# Nanobody design against a DUF385 domain-containing protein

The starting design is a 120-residue nanobody (VHH) that sits against its target, a DUF385 domain-containing protein from Pseudonocardiaceae, using CDR3 and one side of its framework.

Target sequence: MTTVTTAGRWVNKIAMPLVRKFSRWPSTTGRLGMAVLSYRGHRSGRHFSLVVGFHRTSDGIVIKVQLPDRKRWWRNFRHQRRAATLEVAGEQRTGDALATRDDQGHVHVHIDFD

Starting design: QLQLQESGPGLVKPSETLSLTCTVSGGSVSNEGYAWGWIRQPPGKGLEWIGHIDYSGRAYYNPSLENRVTISVDTSKNQFSLKLSSVTAADTAVYYCARLDSLDNRIDHRGQGTLVTVSS

Here is the predicted structure of the unmutated complex.
Amino acid sequence: MTTVTTAGRWVNKIAMPLVRKFSRWPSTTGRLGMAVLSYRGHRSGRHFSLVVGFHRTSDGIVIKVQLPDRKRWWRNFRHQRRAATLEVAGEQRTGDALATRDDQGHVHVHIDFD
Amino acid sequence: QLQLQESGPGLVKPSETLSLTCTVSGGSVSNEGYAWGWIRQPPGKGLEWIGHIDYSGRAYYNPSLENRVTISVDTSKNQFSLKLSSVTAADTAVYYCARLDSLDNRIDHRGQGTLVTVSS
Repeated sequence: MTTVTTAGRWVNKIAMPLVRKFSRWPSTTGRLGMAVLSYRGHRSGRHFSLVVGFHRTSDGIVIKVQLPDRKRWWRNFRHQRRAATLEVAGEQRTGDALATRDDQGHVHVHIDFD
Repeated sequence: QLQLQESGPGLVKPSETLSLTCTVSGGSVSNEGYAWGWIRQPPGKGLEWIGHIDYSGRAYYNPSLENRVTISVDTSKNQFSLKLSSVTAADTAVYYCARLDSLDNRIDHRGQGTLVTVSS
């Protein structure tokens, strides 16, 4: 008997990468990691922190923005690279984030680390 | 006004279970607009998200801790809790409960924090 439900898609996407510690960044197989993303809003100067899921890429990480038209945070990164910090398992990395929107309207935030 | 207050033992022995409760006042743990979670800060380190539980009842755990962590909600007491099993000295940290908005997962309220020391 399967216990998989359609209501649980968020948790199922993050199920069980074996990554831990500083080397706990998910493998390049595209598995979902969890992190605290922090940045300073370029218009307001205010500091923001949010919990994001991310996937590792060959060149860095990517955050797939869910419901992008309803969300404002990714717009901070829409027109130019801006500083952001990612905290994973107590380890902290700073990089430059840039948001892109594709032909289908999906928004991704890419972070290249220093 | 919304307030979050951590409670539980400040000292836990290695191999035992760390157990904390967050009491919510000025708001409801049942509110569909929010998720409820735990973060920690080991001495001299940055934040580590432990996990959260959303309004649909689905829990999300940091993969680094998932085999040892359980987050649960008690709607009758307006509380949510953390259990972290098999602790070691590496689990010594200040533990914070937090509310996240369900739209951005933004941490919009955080408790004052409680130090938990794992000492052998």

Residues are numbered sequentially along each chain, without an antibody scheme. In CDR3, N105 and I107 form backbone-to-backbone hydrogen bonds with target V51 and S49, respectively. Binder W49, L100, N105 and I107 gather around target V51, while binder D104 rests on target W73 and binder R106 on target F48. Framework residues L47, E48 and S64 meet a target patch made of R24, E87 and A89.

All structures and outcomes here are computed, and none has been checked by experiment. Each mutant is built on and compared with the baseline, the best design up to that point.

(1) Y61W+R106L ranks about level with the starting design and is not kept. In a shifted pose, leucine at 106 retains the contact with target F48 and adds L50, suggesting that the arginine's charge is dispensable. CDR2 position 61 has no consistent target contact with either side chain.

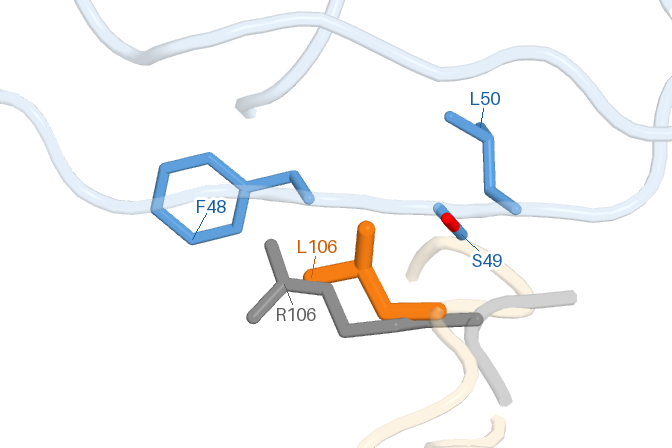
R106L beside target F48, S49 and L50, with the old side chain gray, the new one orange and target residues blue. In every panel, a dashed line is a polar contact in that particular model; the text goes by what most predictions agree on, which may be fewer bonds.

(2) Y55L+L103D is predicted to impair binding, so the baseline stays. Y55 in CDR2 has no stable partner on the target, while L103 in CDR3 grazes target R70 and K71. The mutant cannot be placed reliably, and this pair alone does not show which substitution is responsible.

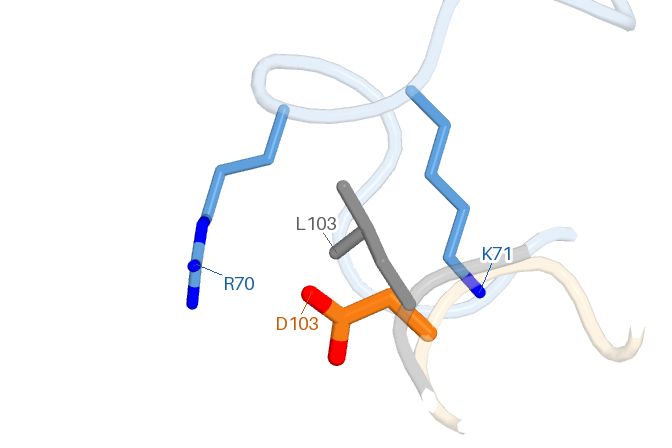
L103D near target R70 and K71, with the mutant overlaid on the earlier pose.

(3) A59W makes no clear difference by the score and is set aside. The CDR2 alanine has no lasting contact, and the tryptophan only brushes target G8 and N12 as the pose moves. Such a glancing touch probably buries little of the ring.

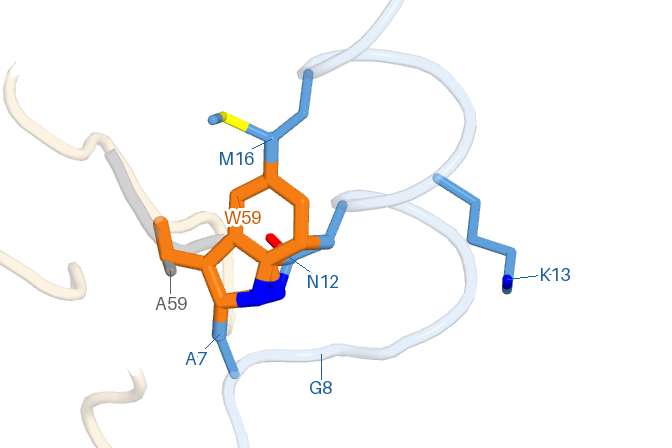
A59W with target A7, G8, N12, K13 and M16, the old binder overlaid on the new pose.

(4) L103D alone ranks lower and is dropped. The leucine's light contact with target R70 and K71 gives way to an uncertain pose, so this substitution can hurt without Y55L. An acid might seem suited to these basic neighbours, but their long aliphatic stems may be better matched by leucine.

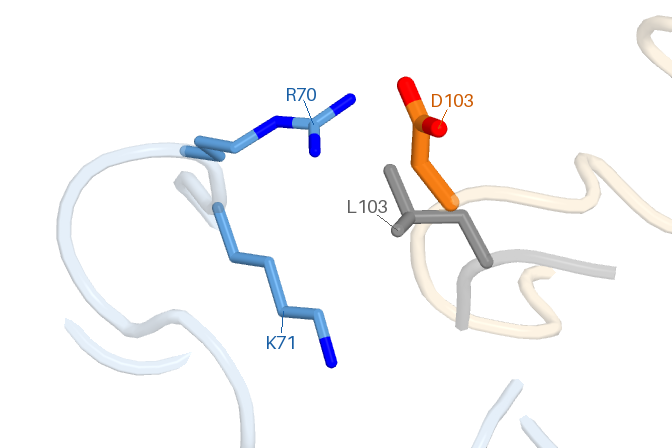
L103D beside target R70 and K71.

(5) R58T+D104K is expected to hurt badly and is discarded. R58 in CDR2 makes no regular contact, whereas D104 lies against target W73, and the mutant has no dependable pose. Reversing the charge near target K71 and R72 is a plausible cause, though the two substitutions are not separated.

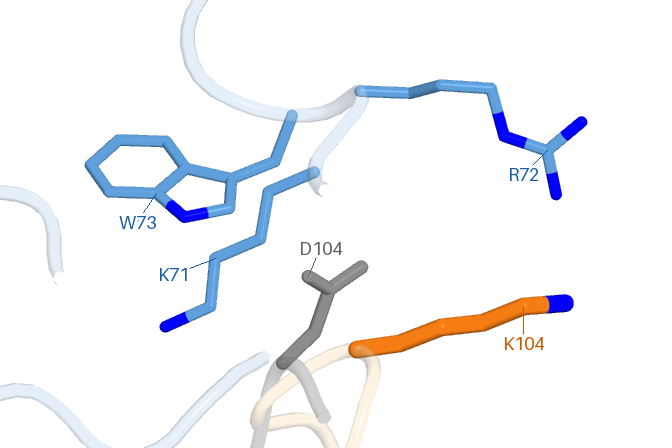
D104K with target K71, R72 and W73, the mutant superposed on the earlier pose.

(6) With H52I+L100Y, the design ranks far lower, and the baseline stands. H52 in CDR2 skims target M34 and V51, and L100 presses on V51. No reliable placement emerges afterwards. Tyrosine may be too bulky for the cluster around V51, but H52I could also contribute.

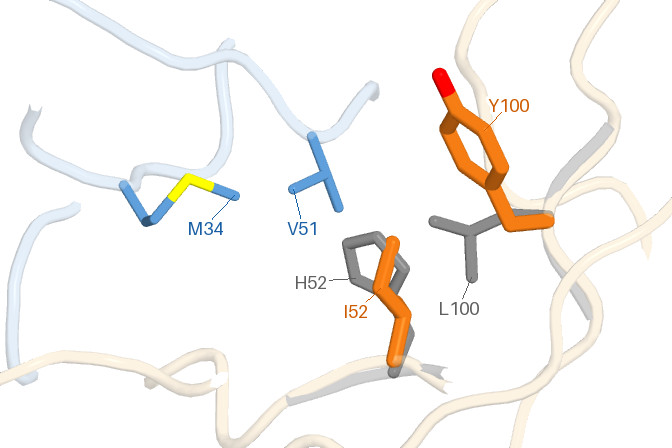
L100Y and H52I near target M34 and V51, with the mutant set on the earlier pose.

(7) I107T is far inferior by the score and is not retained. The isoleucine bonds to target S49 through its backbone and leans on V51, while the threonine mutant lacks a credible pose. Both residues are beta-branched and offer the same backbone groups, so the loss of hydrophobic bulk is the likely problem.

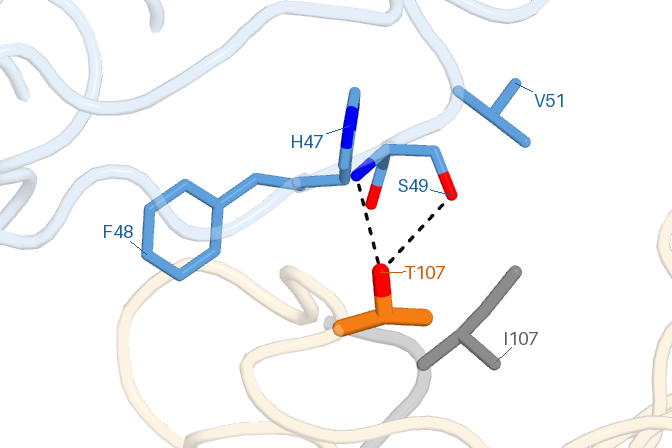
I107T with target H47, F48, S49 and V51.

(8) A35Y+S102V is predicted to improve binding and becomes the baseline. Neither position, 35 in CDR1 or 102 in CDR3, consistently touches the target before or after. The pose adjusts, however: binder L47 now meets target V36, and binder N105 gains a hydrogen bond to the backbone of target V51. The benefit appears indirect and cannot be assigned to either substitution alone.

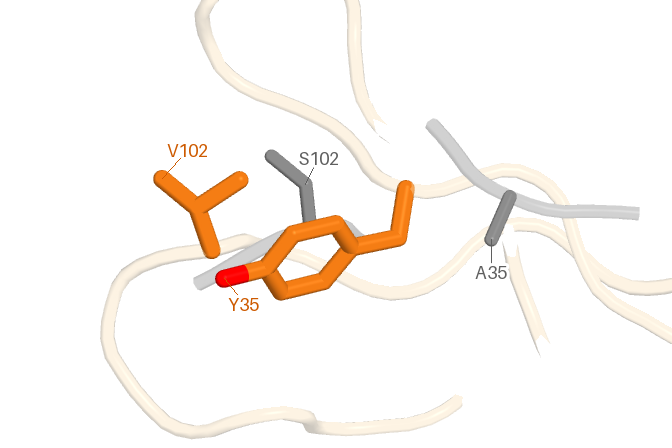
A35Y and S102V, with no target residue near enough to draw.

(9) G57Y+L103E ranks far below the new baseline and is rejected. G57 in CDR2 has no settled contact, L103 now rests on target R70, and the mutant's placement is uncertain. The result echoes L103D and suggests that acids suit 103 poorly, although replacing a glycine could also strain CDR2.

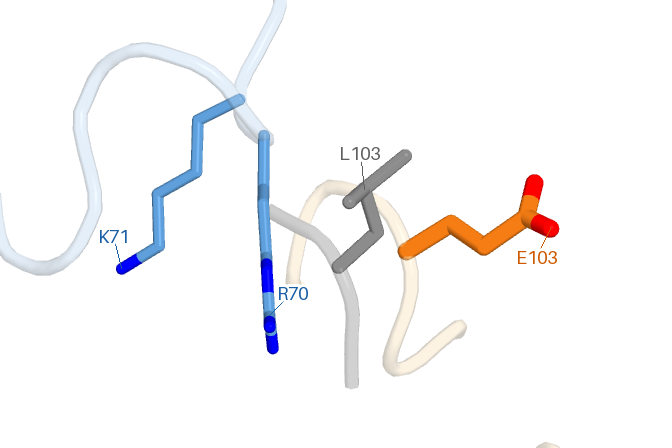
L103E beside target R70 and K71, with the mutant overlaid on the earlier pose.

(10) D104F is predicted to impair binding severely, leaving the baseline unchanged. The aspartate lies on target W73 and hydrogen-bonds to the backbone of R72. Phenylalanine yields no trustworthy pose. Its side chain cannot form that bond, and any aromatic packing with W73 apparently fails to compensate.

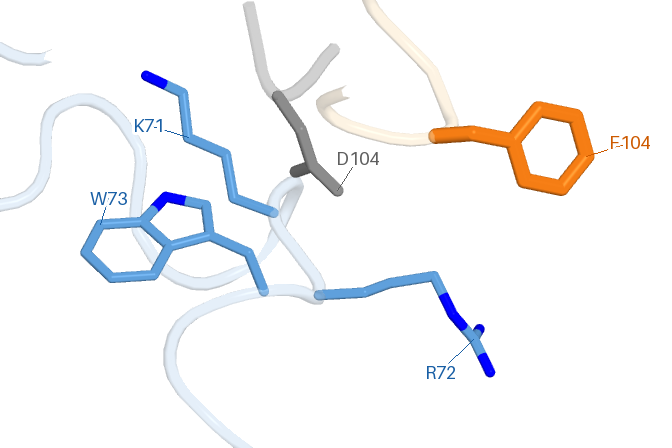
D104F with target K71, R72 and W73, the mutant placed on the earlier pose.

(11) N31D+V102T is expected to be roughly neutral and is not carried forward. The pose moves, but neither CDR1 position 31 nor CDR3 position 102 holds a target contact in either design. Both substitutions nearly preserve side-chain shape, which may be why they are tolerated.

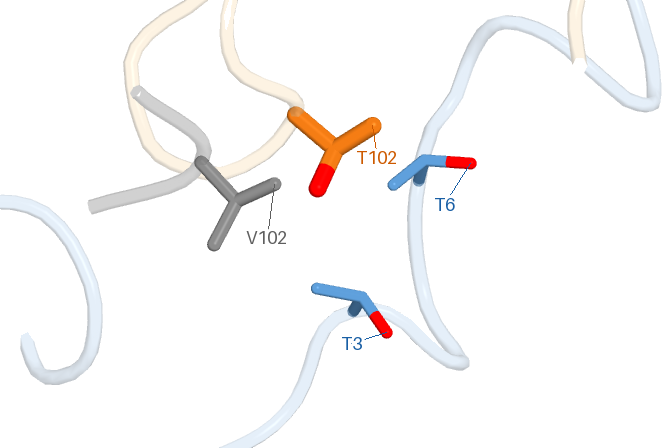
V102T shown with target T3 and T6.

(12) A59T+D104E is superior by the score, and both substitutions enter the baseline. In an altered pose, E104 keeps the aspartate's contacts, adds packing against target K71 and also hydrogen-bonds to the backbone of W73. Position 59 loses a faint touch on target G8. The glutamate's longer reach is an attractive explanation, but no mutant separates it from A59T.

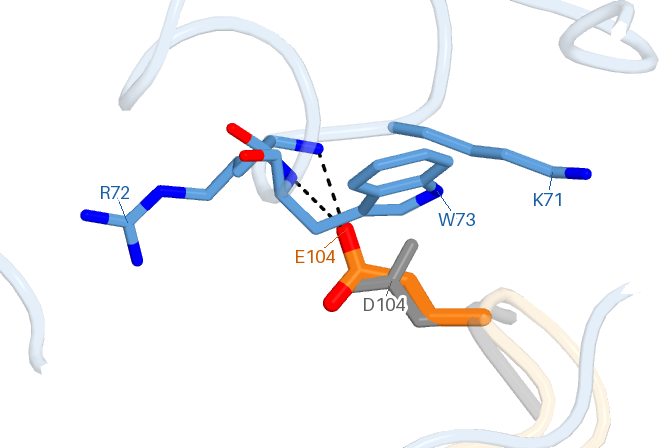
D104E with target K71, R72 and W73, the old binder superposed on the new pose.

(13) Y60K is expected to help and is carried forward. The CDR2 tyrosine has no persistent contact, and the lysine only just reaches target M34. So light a contact does not explain the gain.

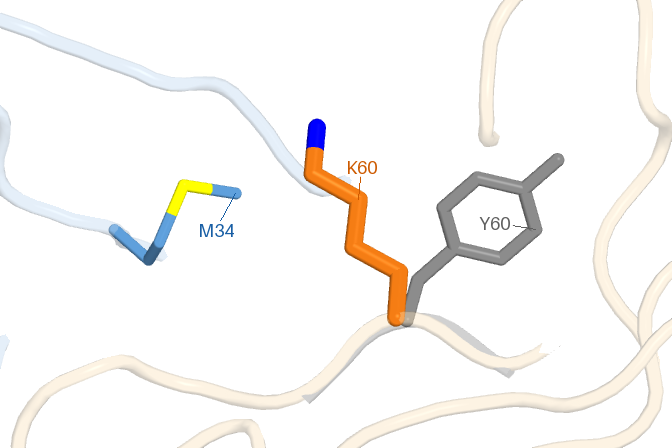
Y60K beside target M34.

(14) E104R+R106A ranks much lower and is dropped. In the baseline, E104 engages target K71 through W73 and R106 lies on target F48, whereas the mutant finds no convincing pose. Arginine at 104 brings positive charge to a basic patch, and alanine at 106 removes most of a packing side chain. Either could matter.

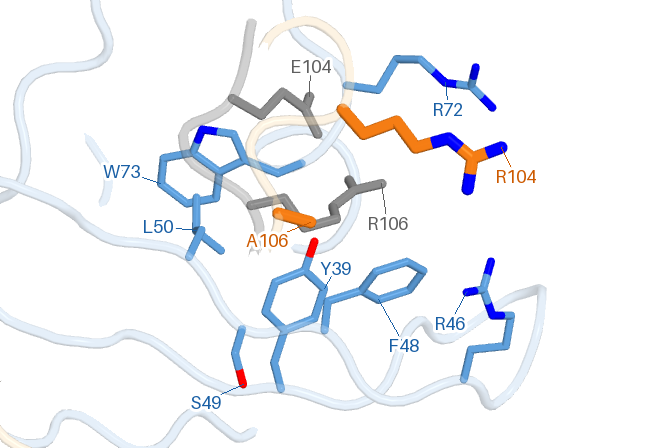
E104R and R106A among target residues including F48, L50, R72 and W73, with the mutant overlaid on the earlier pose.

(15) For E104M+R106N, a large loss of binding is predicted, so the baseline holds. The same contacts are at stake, and the new pose is again unreliable. Methionine has roughly the glutamate's length without its carboxylate, hinting that reach is insufficient, though the short, polar N106 may also fit target F48 poorly.

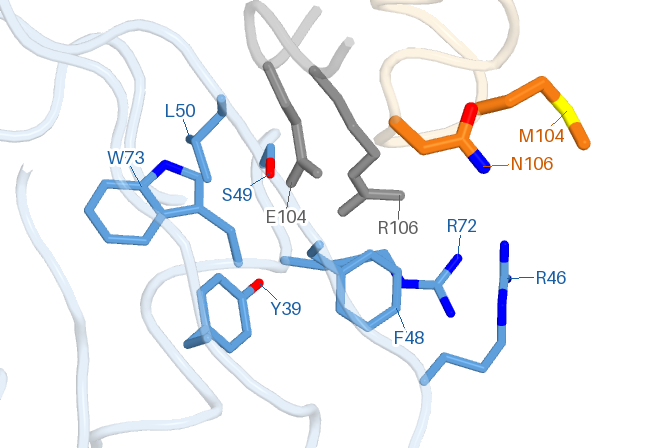
E104M and R106N near target residues including F48, L50, R72 and W73, with the mutant set on the earlier pose.

(16) E104W is expected to hurt greatly and is not adopted. The carboxylate that bonds to the backbone of target R72 and W73 is removed, and the mutant cannot be positioned with confidence. As with D104F, an aromatic ring seems unable to stand in for the acid.

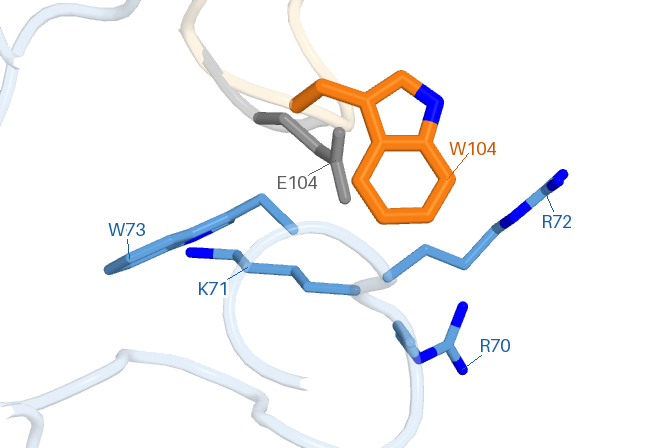
E104W with target R70, K71, R72 and W73, the mutant superposed on the earlier pose.

The best design overall comes from mutant 13 and carries A35Y+A59T+Y60K+S102V+D104E. It ranks far higher than the starting design, and its interface is predicted with moderate confidence.

Final design: QLQLQESGPGLVKPSETLSLTCTVSGGSVSNEGYYWGWIRQPPGKGLEWIGHIDYSGRTKYNPSLENRVTISVDTSKNQFSLKLSSVTAADTAVYYCARLDVLENRIDHRGQGTLVTVSS

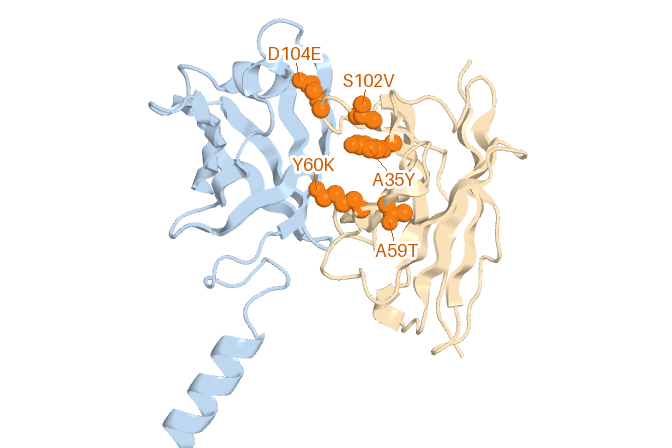
The whole final complex, with the target pale blue, the binder pale orange and side chains that differ from the start as orange spheres.

Against this target, the predictions favor a CDR3 that pairs its backbone with target S49 and V51 through binder I107 and N105. The framework extends the modelled interface: binder W49, N62 and P63 cover target M34, binder L47 meets target V36 and E87, and binder P42, K45, G46 and E48 line the target loop at A89 and G90. These framework positions are never varied, so their preferences are unknown.

The clearest side-chain preference is for an acid at binder 104, able to accept hydrogen bonds from the target backbone around R72 and W73, with glutamate in the best design. The predictions also favor keeping hydrophobic L103 and I107 and, less certainly, L100. Position 106 appears to accept arginine or leucine against target F48. Y35 with V102, and separately K60, are favored despite making little or no direct contact. The changes to avoid are aromatics at 104, acids at 103 and threonine at 107. Basic residues or methionine at 104, short side chains at 106 and tyrosine at 100 also look unfavorable, although that evidence comes only from paired substitutions.